# Swapping residues in a minibinder against a putative pre-16S rRNA nuclease

Target, a bacterial putative pre-16S rRNA nuclease: MKRILGIDWGEKKMGVSVSDLLHITASGVGVFYGDKEEKMKKIGELIKKYDVEKIVLGLPISLSGKIENQGKMTLEIKDEIEERFKIKIELIDERFTSKISKDKFSYEKKKGLKIKQKKIEDDVSSAIIILNSYLSRLR

Starting binder, 94 residues: SQKRELVKVIKAWLQKEIPEEQEFIDTLERELLKRLEALEPGGEFEISPSSKRGYRVIVFASQKGNLIEVTVPIVDAETGMALEEMQWELELDN

In silico complex, binder last:
Amino acid sequence: MKRILGIDWGEKKMGVSVSDLLHITASGVGVFYGDKEEKMKKIGELIKKYDVEKIVLGLPISLSGKIENQGKMTLEIKDEIEERFKIKIELIDERFTSKISKDKFSYEKKKGLKIKQKKIEDDVSSAIIILNSYLSRLR
Amino acid sequence: SQKRELVKVIKAWLQKEIPEEQEFIDTLERELLKRLEALEPGGEFEISPSSKRGYRVIVFASQKGNLIEVTVPIVDAETGMALEEMQWELELDN
Repeated sequence: MKRILGIDWGEKKMGVSVSDLLHITASGVGVFYGDKEEKMKKIGELIKKYDVEKIVLGLPISLSGKIENQGKMTLEIKDEIEERFKIKIELIDERFTSKISKDKFSYEKKKGLKIKQKKIEDDVSSAIIILNSYLSRLR
Repeated sequence: SQKRELVKVIKAWLQKEIPEEQEFIDTLERELLKRLEALEPGGEFEISPSSKRGYRVIVFASQKGNLIEVTVPIVDAETGMALEEMQWELELDN
């Protein structure tokens, strides 16, 4: 079997994951920064590198079920990927993925000073979660 | 100031991640503080300095109400892949 690619598309960056050949597990590929054309070029490279048959793309939907600007952008990106690469795209409704973020304080607070920090490893995790959501439905 | 303290925190992280680039970090520190002091609610900015070592340090900042968010990816200059990335949030006093 060929592999499946998971994508969490954003304006500034995208997170990417890839399935095994048995479509059981998802592994992180990376987070890539660039404009739309640079990210599209990277997708084409990854399709060839991993011999990808299908892309799973996260669709941001508000809790009310309304598709906001980010979701509209994702739908436009879906159409462009399909046209350029002639590859099947499955959408995953992100309301059904777990997105629990942990905030960590690195510094003692002084009166009136509040700084939180977060190491961003979770962006590739979102792409993994999106792809795993799809893979779990196959079983 | 609170903004100056945020810049100190970001500088400390950069010194840990790219300790060989002290002059670059000092220059970025000064520009970041200048841009943060000018930042107003609803505003945003990006700092994208040239790279000398095959990676880029990019700064994204925005303010919504009293909350300032700063995100700093360190990115492979050729591939665009994030090698490290940290985010900070500062809640301003009122």

The starting binder meets two parts of the target. Its fourth strand pairs, backbone to backbone, with the lysine-rich target stretch from K114 to I120, while its first helix rests on target L113 and I115. Nearby, binder loop residues 80 to 82 run along target V31, F32 and Y33, and binder F60, P73, V75 and E85 gather around that tyrosine.

All structures here are predicted, and every verdict on binding is computed from them rather than measured. Each trial alters the parent, the best design so far. Swaps always name binder residues.

## Trial 1

F60->L/E84->W/E89->Y/E91->G. F60 rests on target K12 and Y33, E84 forms a salt bridge with target K119, and E89 and E91 make backbone hydrogen bonds to target K116 and K114.

The variant is predicted to bind worse. It has no reliable placement on the target, so causes are guesswork: glycine may loosen the paired strand, or leucine may cover Y33 less well.

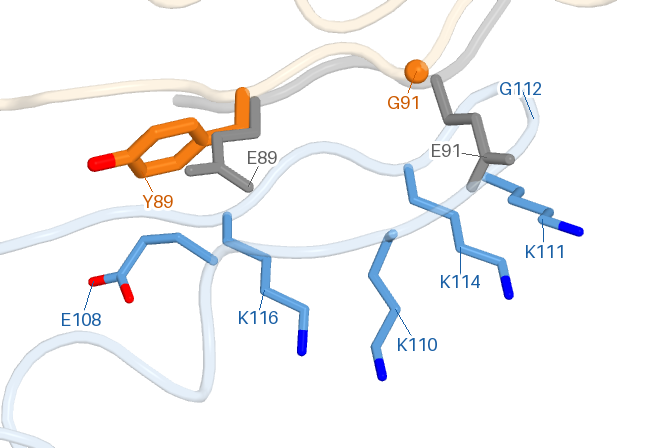
E89->Y and E91->G near target K114 and K116, with old side chains gray, new ones orange and target residues blue. These views use one predicted model apiece and draw its polar contacts as dashes; only those that persist from model to model count as bonds in the text.

## Trial 2

E5->Q/L6->Y/E46->D/E85->R. E5 and L6 lie against target L113 and I115, and E46 grazes target K12. E85 makes a salt bridge to target K13, hydrogen bonds to Y33 and the I120 backbone, and sits near the like-charged D123.

Predicted binding is far worse, and the model cannot settle on a complex. One suspect is R85, which would put a positive charge beside target K13.

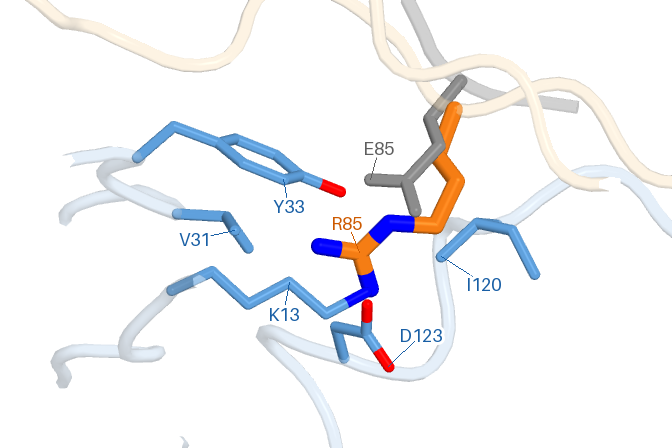
E85->R overlaid on the parent's pose, among target K13, Y33, I120 and D123.

## Trial 3

E89->D/D93->L. E89 bonds to target K116 through its backbone, and D93 has no lasting contact.

Predicted binding is about the same, so the parent stays. D89 keeps the backbone bond, which needs no particular side-chain length. L93 reaches target G112 without apparent benefit.

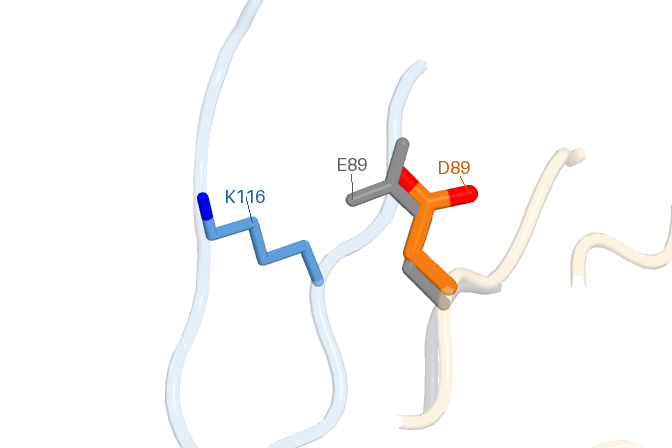
E89->D beside target K116.

## Trial 4

P73->W/A82->Y/M86->I/E89->D. P73 touches target Y33, and A82 lies against target V31 and Y33, with a backbone bond to V31. M86 leans on target K118 and K119, and E89 pairs with K116.

These swaps are predicted to weaken binding greatly, leaving no trustworthy pose. D89 was tolerated in trial 3, so a likelier cause is crowding of target Y33 by two large rings.

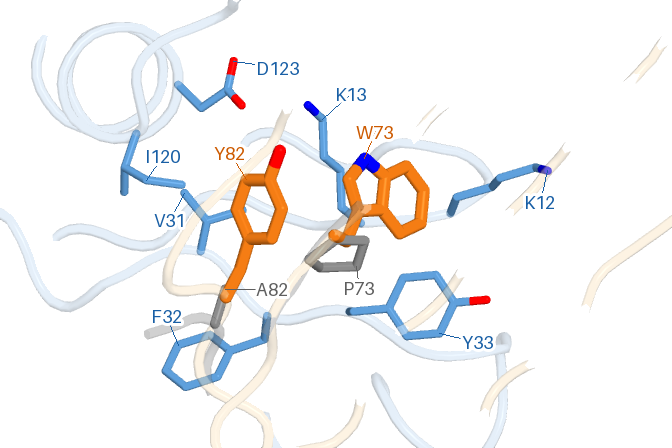
A82->Y and P73->W around target V31, F32 and Y33.

## Trial 5

E5->V/Q87->Y. E5 contacts target L113, and Q87 shares a backbone hydrogen bond with target K118.

The pair is predicted to bind far worse, with no dependable placement. Valine is a poorer helix former, and a ring may fit badly at 87, but the old contacts do not settle the cause.

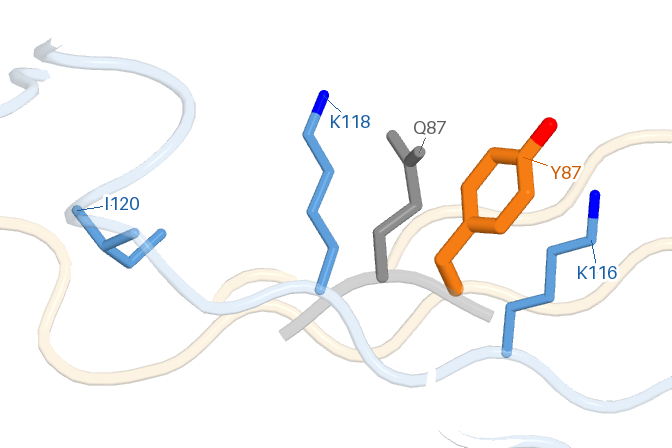
Q87->Y near target K116, K118 and I120.

## Trial 6

E46->L/A82->G/E84->R/E89->D. E46 brushes target K12, A82 nestles against target V31 and Y33, E84 bridges to target K119, and E89 pairs with target K116.

Predicted binding is essentially unchanged, and the swaps are dropped. G82 and D89 keep their backbone bonds, while L46 and R84 make no lasting contact. Binder R56 gains a salt bridge to target E38, and binder T79 a hydrogen bond to target K42. Either the K119 bridge matters little or these gains offset it.

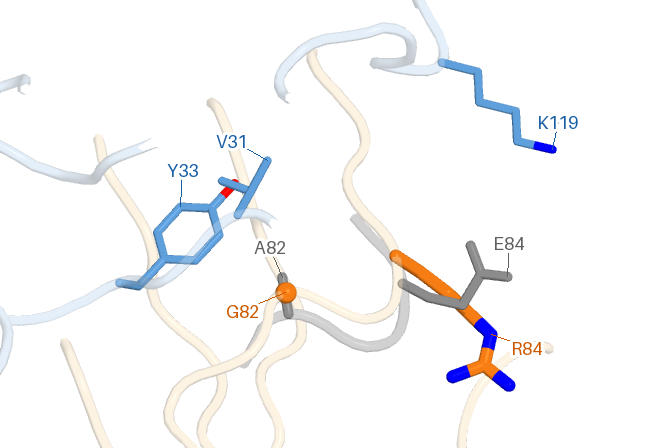
A82->G and E84->R with target V31, Y33 and K119.

## Trial 7

D76->N/M81->N/E85->M/W88->F. D76 has no regular target partner, and M81 touches target F32. E85 links target K13 and Y33, while W88 covers target I115 and hydrogen bonds to Q117.

The variant is predicted to bind far worse and finds no convincing pose. Methionine cannot form a salt bridge, phenylalanine lacks tryptophan's hydrogen bond donor, and asparagine offers little nonpolar surface. Any of these could contribute.

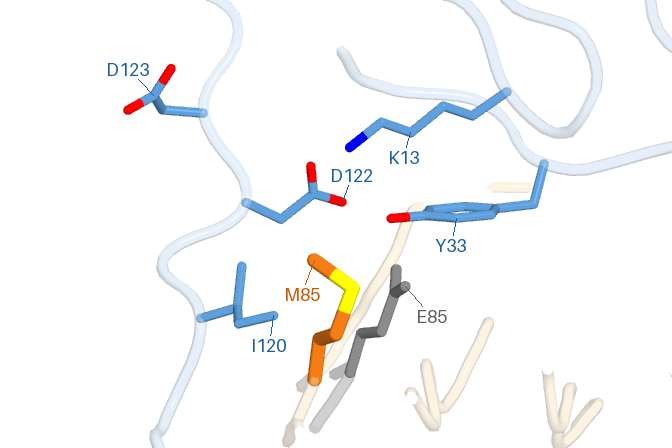
E85->M among target K13, Y33, I120 and D123.

## Trial 8

E84->Y/L90->E. E84 pairs its charge with target K119, and L90 rests on target I115.

The prediction shows no real change, and the parent is kept. Y84 has no stable contact, while E90 still lies on I115. Binder E89 gains target F105 and binder D93 bridges to target K114, as binder Q2 and E91 lose packing. Again the K119 bridge looks dispensable.

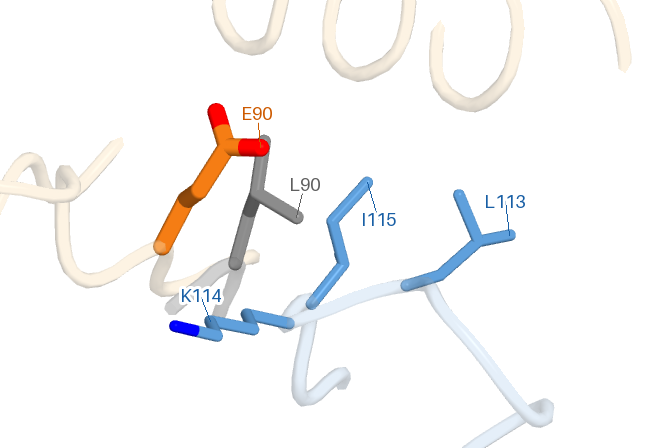
L90->E beside target L113, K114 and I115.

## Trial 9

F60->W/G80->V/Q87->W/W88->T. F60 lies on target K12 and Y33, and G80 and Q87 make backbone bonds to target Y33 and K118. W88 contacts target I115 and Q117.

Together they are predicted to weaken binding sharply, and the binder's position becomes uncertain. Valine may not suit a loop shape that glycine allows, and threonine gives up most of the surface W88 supplies.

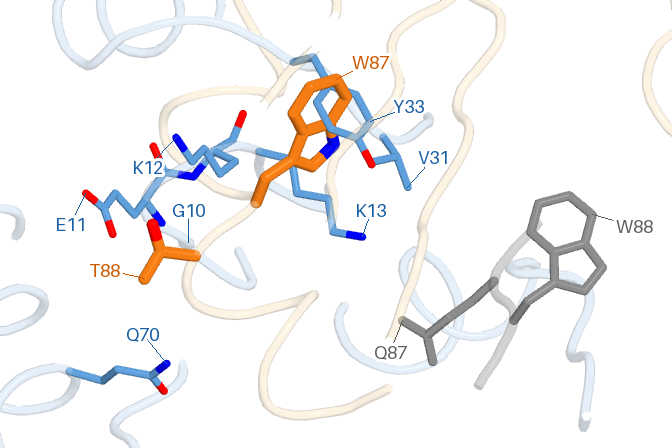
Q87->W and W88->T overlaid on the parent's pose, with target K12, K13, V31 and Y33.

## Trial 10

A82->I/E85->V. A82 sits against target V31 and Y33, and E85 bonds to target K13, Y33 and I120.

Predicted binding is much worse, without a credible pose. Valine cannot make E85's polar side-chain contacts. Position 82 has now tolerated glycine, while variants carrying tyrosine or isoleucine fare badly, which suggests limited room.

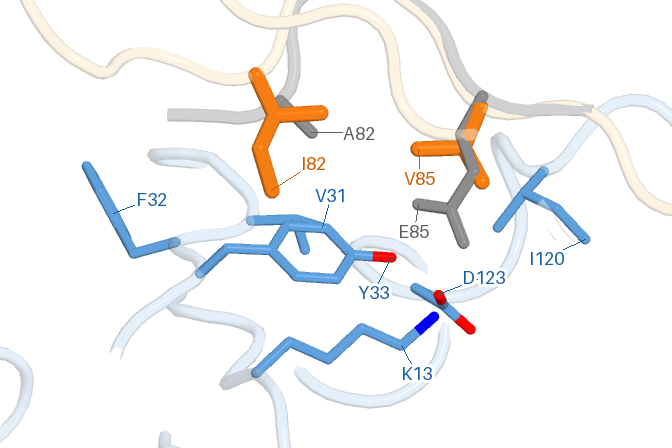
E85->V and A82->I overlaid on the parent's pose, near target K13, V31 and Y33.

## Trial 11

I58->L/M81->W. I58, in the second strand, has no consistent target contact. M81, in the loop, touches only target F32.

This variant is predicted to bind far better and becomes the parent. W81 packs against target V16, V29, G30, V31, F32, K42 and L46, while L58 still has no consistent contact. The broad indole ring probably fills a largely nonpolar pocket between the target's sheet and helix, though neither swap is tested alone.

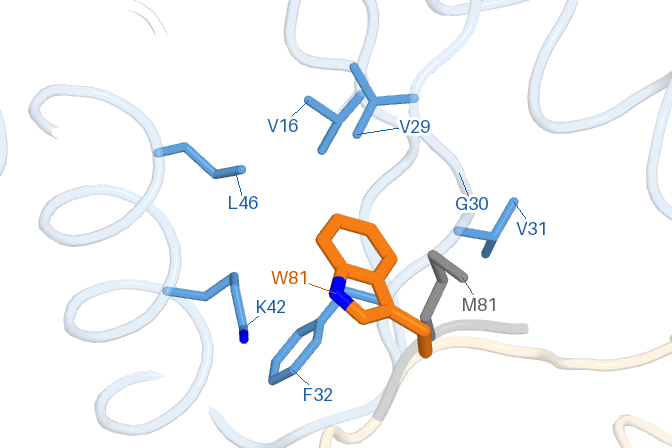
M81->W among target V16, V29, F32, K42 and L46.

## Trial 12

S48->A/Q87->E. S48 makes no lasting contact. In the new parent, Q87 packs against target K118 and hydrogen bonds to it through backbone and side chain.

The variant is predicted to bind about as well and is not kept. A48 stays uninvolved. E87 retains the packing and backbone bond but forms no salt bridge here, so its charge seems to add little.

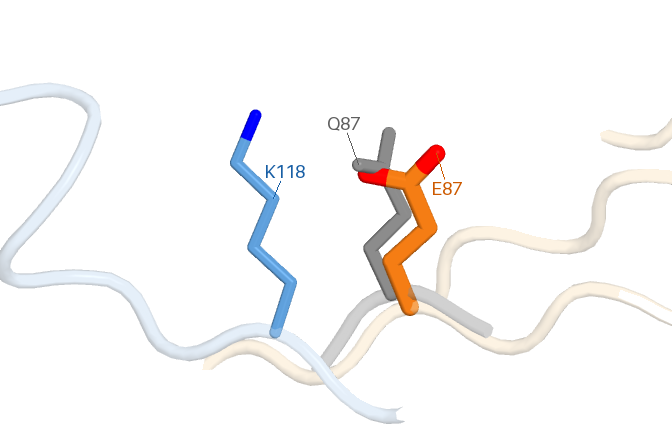
Q87->E beside target K118.

## Trial 13

W81->V/W88->F. W81 occupies the pocket around target V16, F32 and L46, and W88 contacts target I115 and Q117.

Replacing both tryptophans is predicted to weaken binding greatly, and no reliable pose remains. Valine is probably too short to fill the pocket, although F88, also present in trial 7, may share the blame.

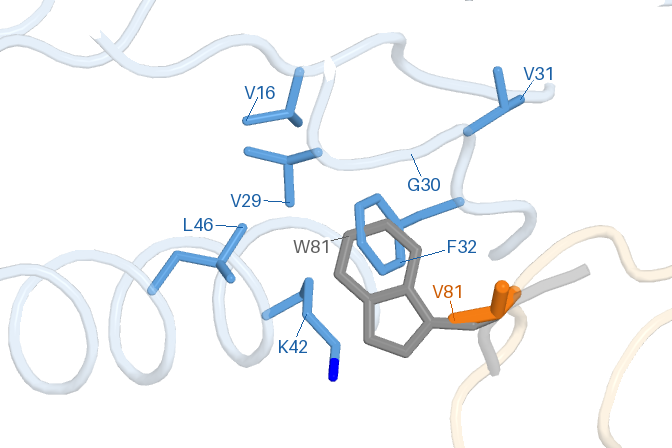
W81->V with target V16, V29, F32, K42 and L46.

## Trial 14

V75->H/L90->P. V75 rests on target Y33, and L90 only skims target L113 to I115.

The result is predicted to bind far worse. H75 still touches Y33 and P90 lies on I115, but binder E91 loses its packing and backbone bond with target K114. Proline plausibly distorts the end of the paired strand. New salt bridges from binder E5 and E89 to target K111 and K116 do not make up the loss.

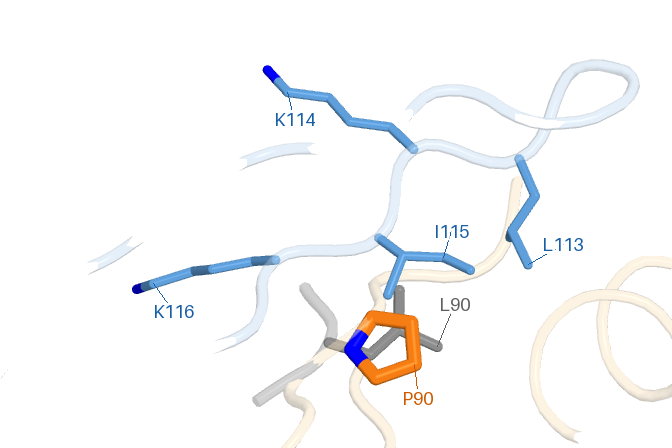
L90->P along target L113 to K116.

## Trial 15

Q2->E/P73->A/W81->E/Q87->E. Q2 touches target L113, P73 touches target Y33, W81 fills the pocket by target F32, and Q87 bonds to target K118.

Predicted binding is far worse. E2 and A73 keep their partners and E87 gains a salt bridge to K118, but E81 touches only F32. Emptying a nonpolar pocket is the likely main cost. Binder E46 also loses a salt bridge to target K12.

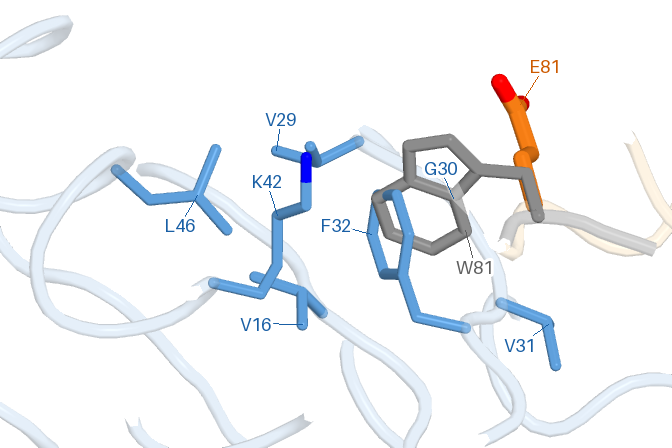
W81->E with target V16, F32, K42 and L46.

## Trial 16

L6->M/E85->W. L6 lies on target I115, and E85 ties together target K13, Y33 and I120.

The two swaps are predicted to weaken binding severely. M6 loses its contact. W85 packs on target K118, K119 and I120 but makes none of the glutamate's polar bonds, suggesting that bulk is no substitute for them.

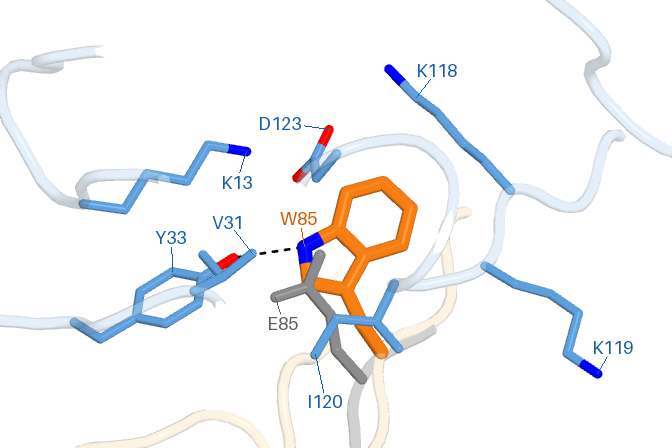
E85->W among target K13, Y33, K118, K119 and I120.

## Trial 17

V9->E/P49->E/S50->A/Q87->E. V9 touches target E108, P49 and S50 have no regular target contact, and Q87 bonds to target K118.

The set is predicted to strengthen binding, and all four swaps pass into the new parent. E87 forms a salt bridge with K118 despite the nearby target D103, and binder E89 now packs on target K116. E9 grazes target K110 and I115, while E49 and A50 remain uninvolved. Added negative charge may suit this lysine-rich surface, but E87 brought no gain in trial 12, so no single swap earns the credit.

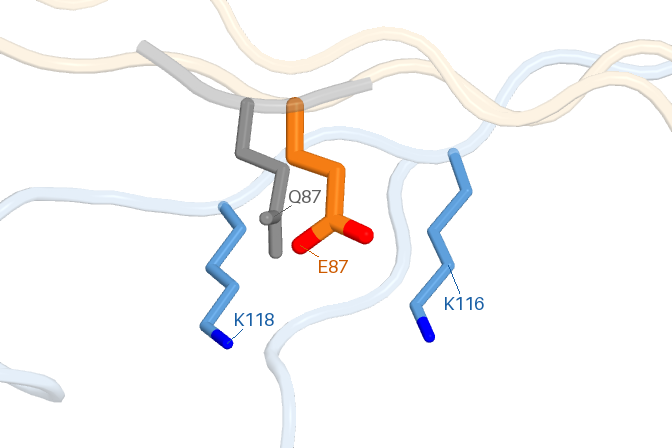
Q87->E near target K116 and K118.

## Trial 18

Q2->E/F60->P/W81->F/E87->P. Q2 contacts target L113, and F60 contacts target K12 and Y33. W81 sits in its pocket, and E87 holds target K118 by a backbone bond and a salt bridge.

The variant is predicted to bind far worse. F81 no longer reaches target V16 or L46, P60 loses Y33, and E2 loses L113. P87, with neither charge nor backbone NH, loses both bonds to K118. These losses probably add up.

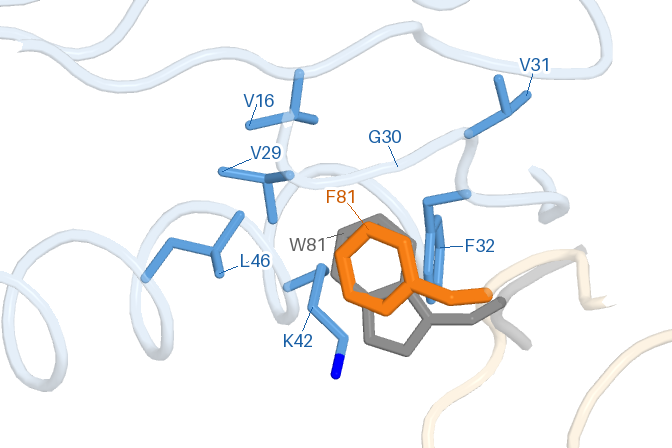
W81->F among target V16, V29, F32, K42 and L46.

## Trial 19

E9->L/F60->Y/E85->L/L90->M. E9 brushes target K110 and I115, F60 lies on target K12 and Y33, E85 bonds to target K13 and Y33, and L90 touches target L113.

These swaps are predicted to weaken binding, so the parent stands. Y60 keeps both partners, and L9 and M90 pack on target I115. L85 touches only target I120, and its lost polar bonds are the likeliest cause.

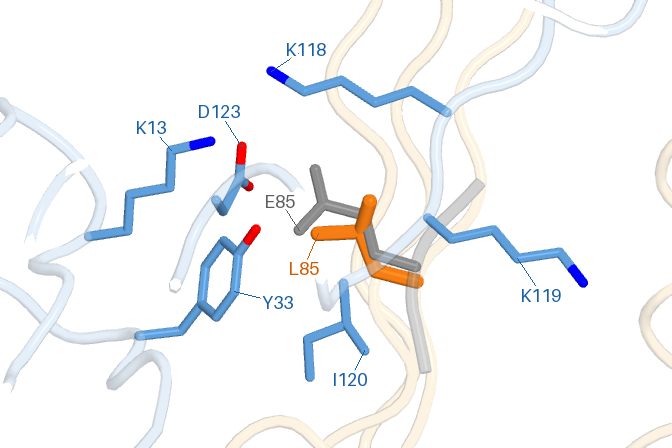
E85->L near target K13, Y33 and I120.

## What the predictions favor

The best design is that of trial 17: SQKRELVKEIKAWLQKEIPEEQEFIDTLERELLKRLEALEPGGEFEISEASKRGYRVLVFASQKGNLIEVTVPIVDAETGWALEEMEWELELDN

It carries V9->E/P49->E/S50->A/I58->L/M81->W/Q87->E and is predicted to bind far better than the start, with a confidently modelled interface.

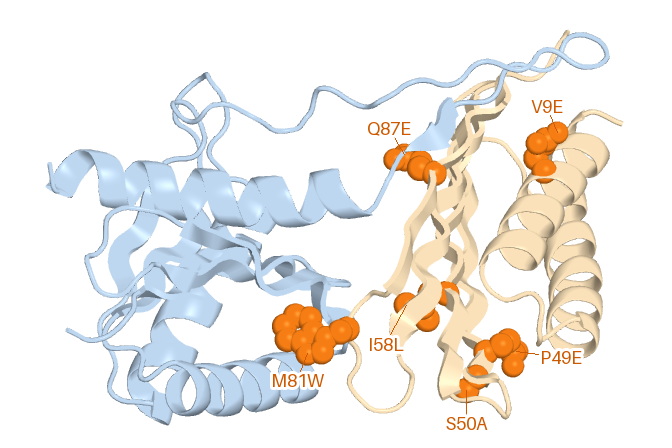
The final complex, with the target pale blue, the binder pale orange and side chains that differ from the start as orange spheres.

The predictions favor a large aromatic residue at binder position 81, with tryptophan reaching target V16 and L46. They favor glutamate at 85, facing target K13 and Y33, since every variant replacing it is predicted to bind worse. Around target Y33, they favor keeping binder F60, P73 and V75, with small residues at 80 and 82.

Along the binder's fourth strand, they favor intact backbone pairing with target K116 and K118, glutamate or glutamine at 87, and tryptophan at 88 over target I115. Position 84 tolerates varied side chains, and 89 accepts either acid. The choices to avoid are proline in this strand, bulk at 82, and small or charged residues at 81. Because the swaps all come in groups, these preferences are inferences from the pattern across trials.